# Reading an interface: a minibinder against PhoP

An arginine stands on a helix of the target, offering a positive charge near a patch of leucine and methionine side chains. What should a binder bring to such a surface? The target is the alkaline phosphatase synthesis transcriptional regulatory protein PhoP from unclassified Candidatus Omnitrophota, possibly just one domain of it.

Target sequence: MTENSKSILVIDDEDDVCQIVKARFESLGYKVLTANEGVEGFRKIETSKPDVVLVDVRIPQGEDGLTFLRRLRSYRHDDIALQTRIRKTPVIILTGVGATMRSLFELEGISDYIEKPFDLVNLQTKVEQVLQSS

The binder has 71 residues and meets the target with two helices.

Starting sequence: QKKLSKKEKKKLKKLEKKLYLVNKYIKDVMKSLKKEKKKGGDKKEIKKLKEALKMFRYAAKLYKKEIKEIQ

Predicted structure:
């Protein structure tokens, strides 16, 4: 792990959440990217290959968060190493809809599930645990 | 009629397990929702259970569609 190589992508339609998380982790030396929706977020995964993704899978429609995760886990590319890397991107769900949905997202492969509102110190601990395990 | 590859059979079995579990979660949420409604329960909790039910049913629909596409 180099001091300048770890990157975090935050996908959340609440820009203040993106900025709070960005400010915290940039102060710790991480590169932080943000996206306000899943399509933009997915393109940033393809181009920047973040080491971990924090995603709020809001359920106004229900399908955006689940569809996003399933698309990521089924990513296809002729370069098998790239395909594997993107499919195995660590994902932490960051959500305001409570614990009931945890088991659904665990079926699709997540590293952690964190409820909003969150403690920034606790969030940092969990993100760093995932980055160490990658 | 359609002969499935080894990879397709593995994917199908995985999807069938996911569908089974999601259907079990749906039953559990429906029981919780029924219980909350009977006791005149918290409207916030009822809303959360209804939202969870929508998402589990959506997931079940996706799994069923994928199973159908393989077969």
């Amino acid at each position: 792990m180099t001091e300048n190589s770890k990157s975090i992508l935050v996908i959340d339609d609440e820009d203040d959440v993106c900025q709070i998380v960005k400010a915290r982790f940039e102060s710790l030396g991480y590169k932080v990217l943000t996206a306000n929706e899943g399509v933009e977020g997915f393109r940033k995964i393809e181009t920047s290959k973040p080491d971990v993704v924090l995603v709020d899978v809001r359920i106004p429609q229900g399908e955006d968060g689940l569809t996003f995760l399933r698309r990521l886990r089924s990513y296809r590319h002729d370069d098998i190493a790239l395909q594997t890397r993107i499919r195995k991107t660590p994902v932490i769900i960051l959500t305001g809809v409570g614990a009931t949905m945890r088991s659904l997202f665990e079926l699709e492969g997540i590293s952690d599930y964190i409820e909003k509102p969150f403690d920034l110190v606790n969030l940092q601990t969990k993100v760093e645990q995932v980055l160490q395990s990658s | 009629q359609k002969k499935l590859s080894k990879k397709e059979k593995k994917k199908l079995k995985k999807l069938e397990k996911k569908l089974y579990l999601v259907n079990k979660y749906i039953k559990d949420v429906m029981k919780s929702l029924k219980k909350e409604k009977k006791k005149g329960g918290d409207k916030k909790e009822i809303k959360k259970l209804k939202e969870a039910l929508k998402m589990f049913r959506y997931a079940a629909k996706l799994y069923k569609k994928e199973i159908k596409e393989i077969q």

Every structure here is predicted, and every change in binding is a computational model's judgment of those structures, not a measurement. Each trial makes one or two replacements in the parent sequence, meaning the best design so far, and is compared with it.

## 1. Ala59 to Ile

Ala59, on the binder's second helix, rests against the target's Leu104. Would a variant with Ile here outcompete the parent sequence? No, it is predicted to lose. It settles into no reliable position on the target, so there are no new contacts to read. Alanine may fill a space too tight for a branched side chain.

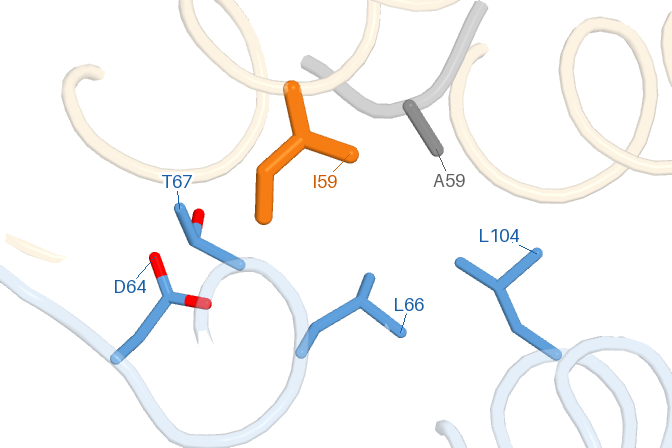
Ala59 to Ile, with the old side chain in gray, the new one in orange, and the target's Asp64, Leu66, Thr67 and Leu104 in blue. These views use one predicted model apiece and draw its polar contacts as dashes; only those that persist from model to model count as bonds in the text.

## 2. Ala59 to Leu and Tyr63 to Met

One turn beyond Ala59 and its contact with the target's Leu104, the binder's Tyr63 lies against the target's Arg70 and Glu108, hydrogen bonding to the latter. With Leu at 59 and Met at 63, would you expect a stronger or weaker binder? Weaker, says the prediction, and the placement is uncertain. Crowding at 59 would fit the previous trial, but losing the tyrosine hydroxyl could matter too.

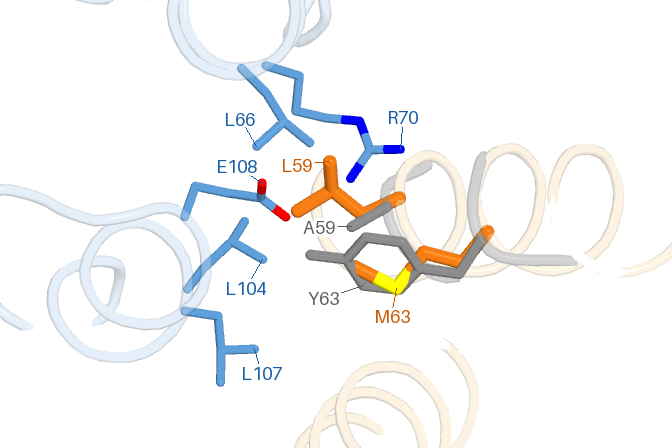
Ala59 to Leu and Tyr63 to Met, overlaid on the parent's pose beside the target's Leu66, Arg70, Leu104, Leu107 and Glu108.

## 3. Lys18 to Glu and Leu62 to Pro

The binder's Lys18, on the first helix, touches the target's Leu107 and forms a salt bridge with its Glu108, though it sits near the like charge of Arg70. Leu62, on the second helix, only grazes that arginine. What is the verdict on Glu at 18 with Pro at 62? Detrimental to predicted binding, with no dependable complex to inspect. Glutamate could repel Glu108, and proline, lacking a backbone NH, could disrupt the helix.

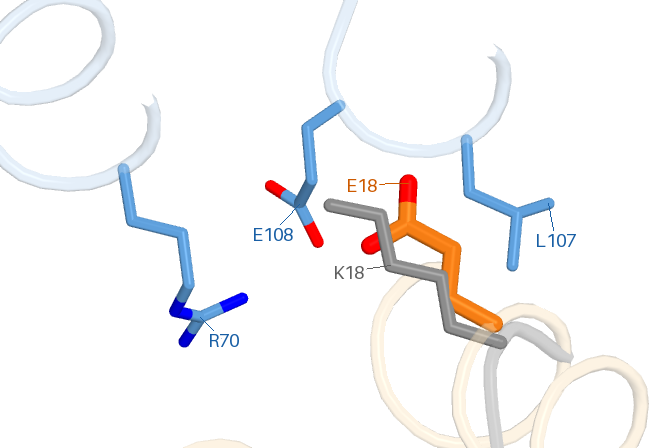
Lys18 to Glu, overlaid on the parent's pose beside the target's Arg70, Leu107 and Glu108.

## 4. Ala52 to Met and Tyr58 to Phe

On the binder's second helix, Ala52 meets the target's Thr100 and Met101, while Tyr58 leans on the target's Leu66 and hydrogen bonds to its Thr67. Is binding lost with Met at 52 and Phe at 58? Yes, computed binding declines, and the arrangement is left unresolved. Methionine may be too bulky, and phenylalanine cannot make that hydrogen bond, so either could be responsible.

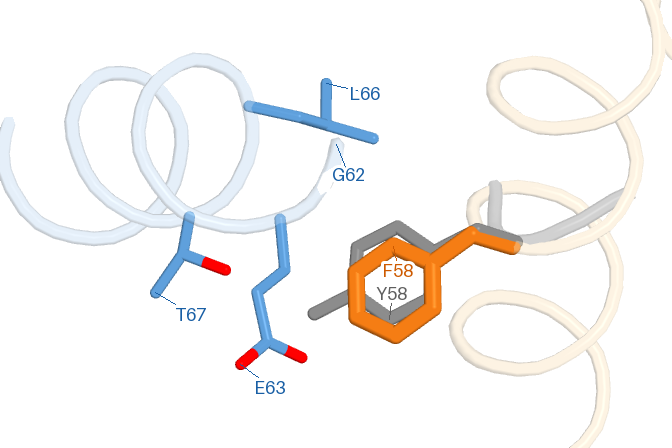
Tyr58 to Phe, overlaid on the parent's pose beside the target's Gly62, Glu63, Leu66 and Thr67.

## 5. Tyr25 to Trp and Tyr58 to His

Tyr25, on the binder's first helix, touches the target's Ser103, and Tyr58 still meets the target's Leu66 and Thr67. Do Trp at 25 and His at 58 bring about stronger binding? Yes, far stronger binding is predicted, and this becomes the parent sequence.

Trp25 spreads over the target's Ser103, Leu104 and Leu107. His58 gives up packing against Leu66 but hydrogen bonds to the target's Asp64 and Thr67. Elsewhere, the binder's Leu21 gains contact with Leu107, and its Met55 loses Leu104. The larger ring plausibly buries more nonpolar surface while histidine suits the polar edge, though we cannot divide the credit.

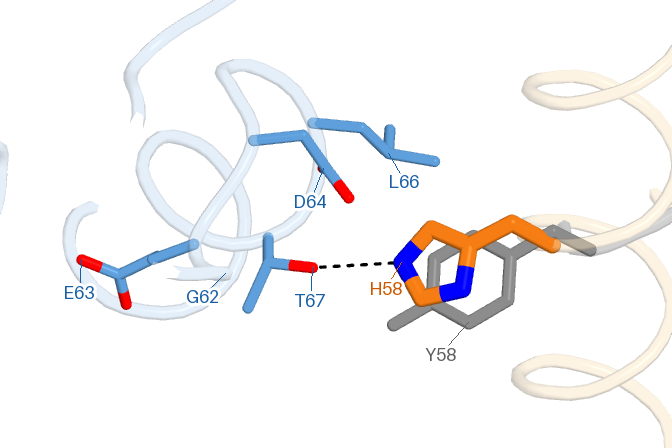
Tyr58 to His, with the target's Gly62, Glu63, Asp64, Leu66 and Thr67.

## 6. Leu21 to Met and Tyr63 to Gln

The binder's Leu21 now sits against the target's Leu107, and Tyr63 retains its contacts with the target's Arg70 and Glu108. Would Met at 21 with Gln at 63 outcompete the parent sequence? No, it is expected to lose badly, and its geometry is too uncertain to interpret. Perhaps these flexible side chains pack less well than a branched leucine and a flat ring.

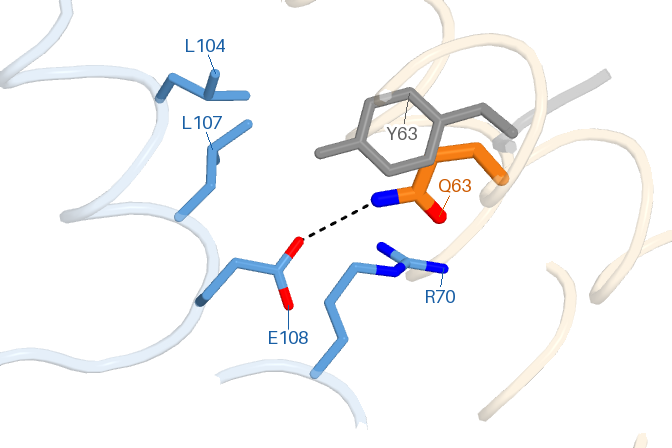
Tyr63 to Gln, with the target's Arg70, Leu104, Leu107 and Glu108.

## 7. Met55 to Gln and Leu62 to Phe

Met55, on the binder's second helix, nestles among the target's Asp64, Leu66 and Met101. Leu62 merely brushes the target's Leu66, Thr67 and Arg70. With Gln at 55 and Phe at 62, is the binder stronger or weaker? Much weaker in the model, which finds no convincing placement. A polar amide may be costly to bury at 55, or the ring may crowd 62.

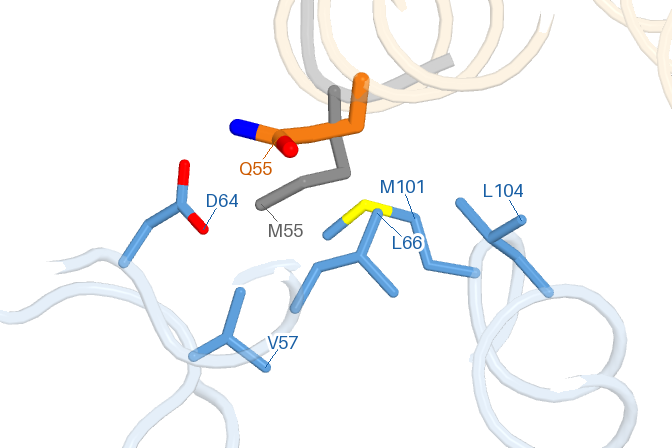
Met55 to Gln, with the target's Val57, Asp64, Leu66, Met101 and Leu104.

## 8. Lys18 to Arg

Recall that the binder's Lys18 touches the target's Leu107 and pairs with Glu108, close to Arg70. What is the verdict on arginine, which keeps the charge? Detrimental, as modelled. Arg18 preserves those contacts and adds a hydrogen bond to the Leu107 backbone, so the contacts do not explain the decline. The nearby positive charge may be harder to accommodate with a larger side chain.

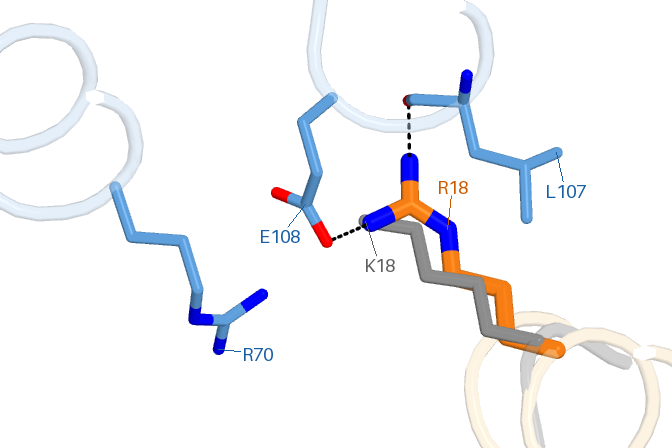
Lys18 to Arg, with the target's Arg70, Leu107 and Glu108.

## 9. Val22 to Ile and Phe56 to Met

Val22, on the binder's first helix, scarcely reaches the target's Leu104. Phe56, on the second, covers the target's Thr100, Met101 and Leu104. Is binding lost with Ile at 22 and Met at 56? Yes, predicted binding falls sharply, and no trustworthy complex emerges. Losing the ring is a plausible cause, though the extra bulk at 22 cannot be excluded.

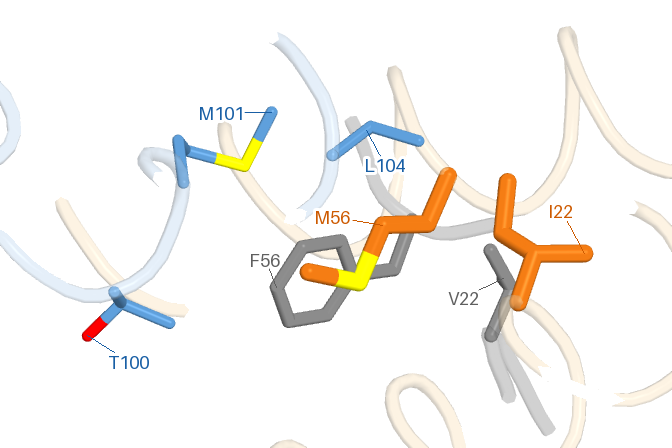
Val22 to Ile and Phe56 to Met, with the target's Thr100, Met101 and Leu104.

## 10. Phe56 to Val

Now the binder's Phe56 changes alone, withdrawing its ring from the target's Thr100, Met101 and Leu104. Does valine bring about stronger binding? No, computed binding weakens greatly.

Val56 only skims Thr100 and Leu104. The binder's Trp25 and Val29 pick up Thr100 and its Met55 regains Leu104, while its Ala52 loses Thr100 and its Leu21 loses the target's Leu107. Valine seems too short to fill the space, and the rearrangement apparently cannot compensate.

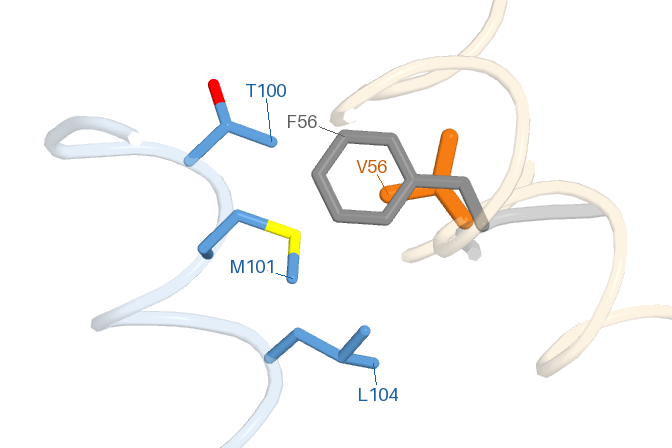
Phe56 to Val, with the target's Thr100, Met101 and Leu104.

## 11. Phe56 to Tyr and His58 to Ala

The binder's Phe56 occupies that same patch, and His58 hydrogen bonds to the target's Asp64 and Thr67. Would Tyr at 56 with Ala at 58 outcompete the parent sequence? No, it is predicted to fall far behind, with its position on the target in doubt. Alanine cannot supply histidine's bonds, and a hydroxyl may fit poorly in the patch, but the trial does not separate these possibilities.

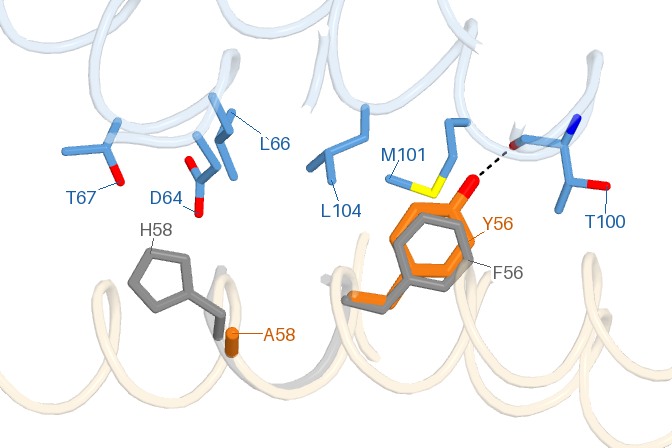
Phe56 to Tyr and His58 to Ala, with the target's Asp64, Leu66, Thr67, Thr100, Met101 and Leu104.

## 12. Lys48 to Glu

Lys48, on the binder's second helix, lies against Val97 in a target loop. Reverse its charge, and would you call the result stronger or weaker? Stronger, by prediction, and Glu48 joins the parent sequence. It still touches Val97, while the binder's Ala52 loses the target's Met101. These contacts do not account for the gain, though an acid may better suit the loop's backbone NH groups.

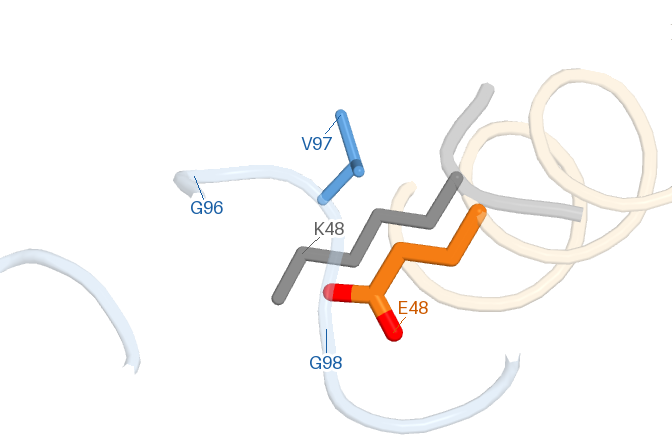
Lys48 to Glu, with the target's Gly96, Val97 and Gly98.

## 13. Lys35 to Glu and Glu66 to Asp

Lys35, on the binder's first helix, makes no lasting contact, while Glu66, on the second, forms a salt bridge with the target's Arg70. What is the verdict on Glu at 35 with Asp at 66? Neutral in the model, so neither is kept.

Asp66 maintains the bridge. Around Arg70, the binder's Leu62 gains packing, its Tyr63 loses packing, and its Lys18 is no longer close. Either acid appears able to reach the arginine.

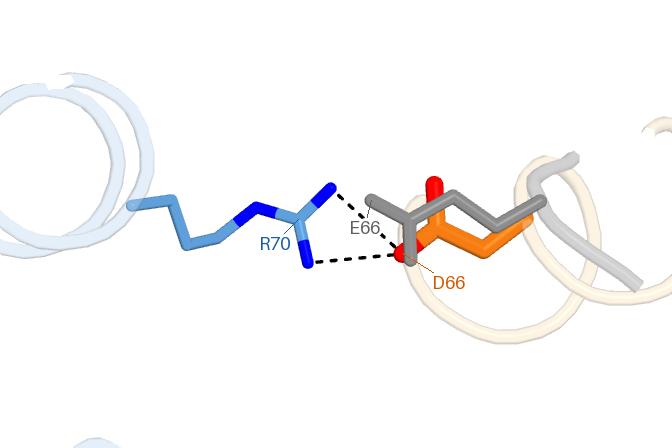
Glu66 to Asp, with the target's Arg70.

## 14. Leu21 to Lys and Lys50 to Glu

The binder's Leu21 rests on the target's Leu107, while Lys50, on the second helix, has no consistent partner. Is binding lost with Lys at 21 and Glu at 50? No, predicted binding is about the same, and the parent sequence stays.

Lys21 hardly reaches Leu107, but the binder's Glu48 gains hydrogen bonds to the backbone of the target's Ala99 and Thr100 and to the Thr100 side chain. A loss and a gain may be cancelling.

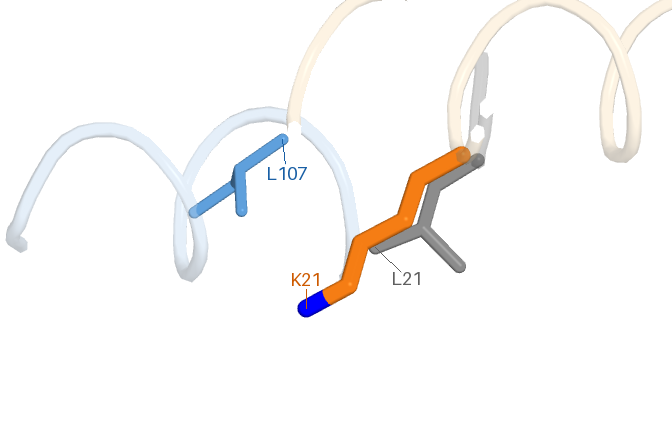
Leu21 to Lys, with the target's Leu107.

## 15. Met55 to Ile

In the current parent sequence, Met55 contacts the target's Leu66 and Met101. Does isoleucine, also nonpolar, bring about stronger binding? No, modelled binding drops steeply. Ile55 keeps only Met101, and the binder's His58 loses its hydrogen bond to the target's Thr67. Together with the glutamine variant, this suggests that the position needs both reach and nonpolar character.

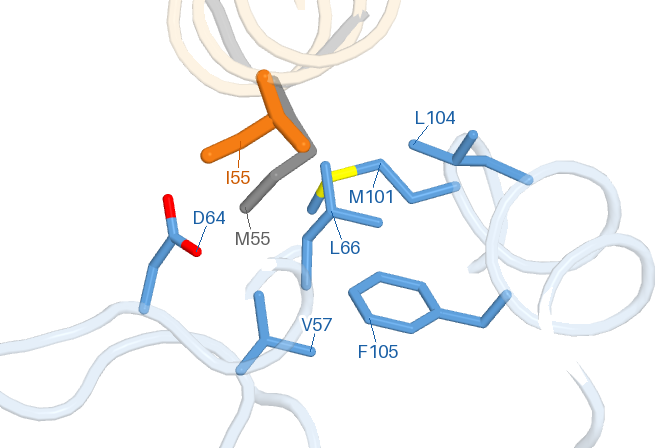
Met55 to Ile, with the target's Val57, Asp64, Leu66, Met101, Leu104 and Phe105.

## 16. Glu45 to Tyr and Glu66 to Asp

On the binder's second helix, Glu45 has no stable contact with the target, and Glu66 pairs with the target's Arg70. Would Tyr at 45 with Asp at 66 outcompete the parent sequence? Yes, it is predicted to, and both replacements are carried forward.

Tyr45 also finds no lasting partner, and Asp66 keeps the bridge. The binder's Glu48 gains hydrogen bonds to the target's Ala99 and Thr100, while the binder's Lys18 and Tyr63 lose their closeness to Arg70. Better loop bonding and less charge repulsion might add up, but each has appeared in a neutral trial, so the cause remains uncertain.

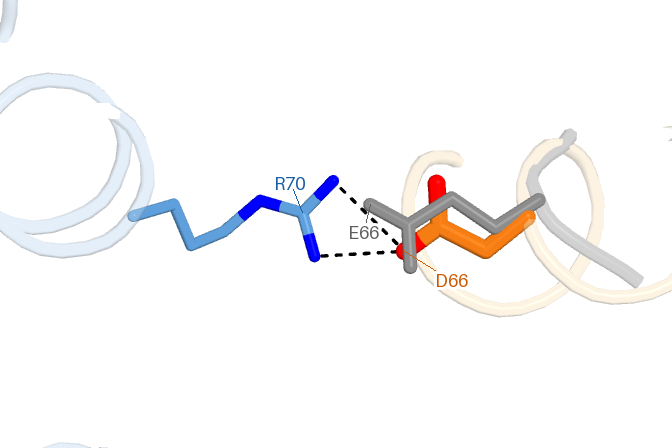
Glu66 to Asp, beside the target's Arg70.

## 17. Phe56 to Leu and Asp66 to Asn

The binder's Phe56 spans the target's Thr100, Met101 and Leu104, and Asp66 pairs with the target's Arg70. With Leu at 56 and Asn at 66, is the result stronger or weaker? Far weaker, as computed.

Leu56 keeps Met101 and Leu104 but misses Thr100, and uncharged Asn66 only brushes Arg70. The binder's Glu48 loses its bonds to Thr100 and its Leu21 leaves the target's Leu107, although its Ala52 regains Met101. Reduced packing and the missing salt bridge could both contribute.

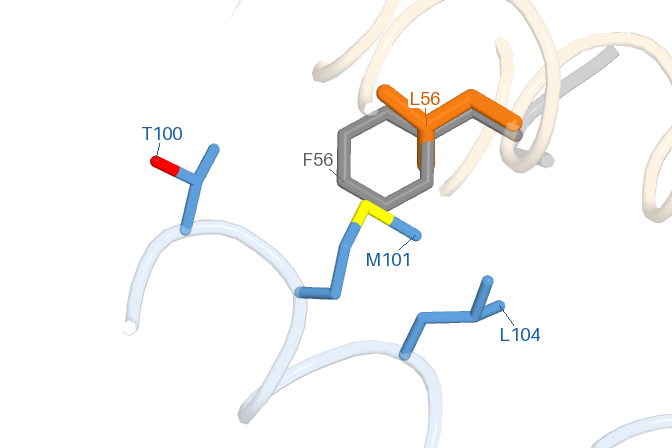
Phe56 to Leu, with the target's Thr100, Met101 and Leu104.

## 18. Val29 to Thr

Val29, on the binder's first helix, lightly touches the target's Thr100. What is the verdict on threonine, similar in shape but polar? Neutral for predicted binding, and it is not kept. Thr29 makes the same glancing contact, and the binder's Tyr63 gains packing against the target's Leu104. Position 29 is probably too peripheral for this small change to matter.

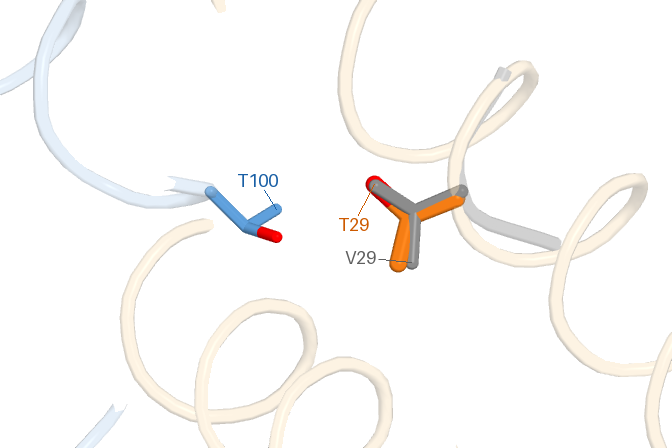
Val29 to Thr, with the target's Thr100.

## What does this target want?

The best design overall comes from trial 16 and carries Tyr25 to Trp, Glu45 to Tyr, Lys48 to Glu, Tyr58 to His and Glu66 to Asp. It is predicted to bind far better than the start, with a confidently modelled interface.

Final sequence: QKKLSKKEKKKLKKLEKKLYLVNKWIKDVMKSLKKEKKKGGDKKYIKELKEALKMFRHAAKLYKKDIKEIQ

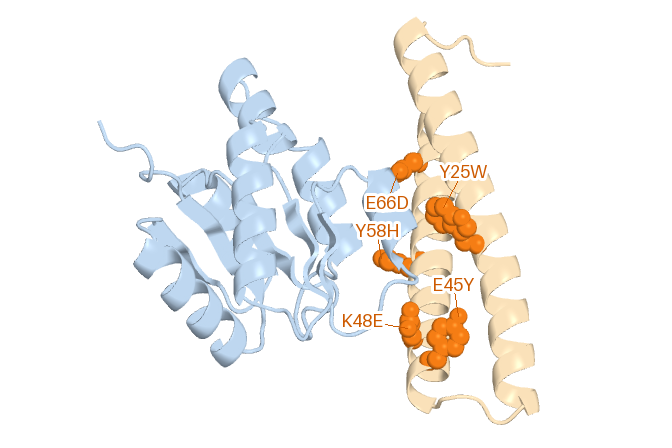
The final complex, with the target in pale blue, the binder in pale orange, and side chains that differ from the start as orange spheres.

The predictions favor a closely fitted nonpolar center. The binder's Phe56 covers the target's Thr100, Met101 and Leu104, its long Met55 reaches the target's Leu66 and Met101, and its broad Trp25 lies across the target's Ser103, Leu104 and Leu107. Small alanines at 59 and, less certainly, 52 complete the fit.

Around that center, they favor complementary polar groups: His58 for the target's Asp64 and Thr67, Glu48 for the target loop from Val97 to Thr100, an acid at 66 for the target's Arg70, and Lys18 and Tyr63 for the target's Glu108. The binder's Glu51 also pairs with the target's Arg58, though it is never varied. Trp25 and His58 earn their place only as a pair, as do Tyr45 and Asp66.

The predictions argue most directly against shrinking the binder's Phe56 to valine, putting isoleucine at 55 or 59, and using arginine at 18. Paired replacements add cautions about proline in the second helix, removing Tyr63 and neutralizing position 66. On this modelled surface, a side chain's shape appears to matter as much as its chemical class.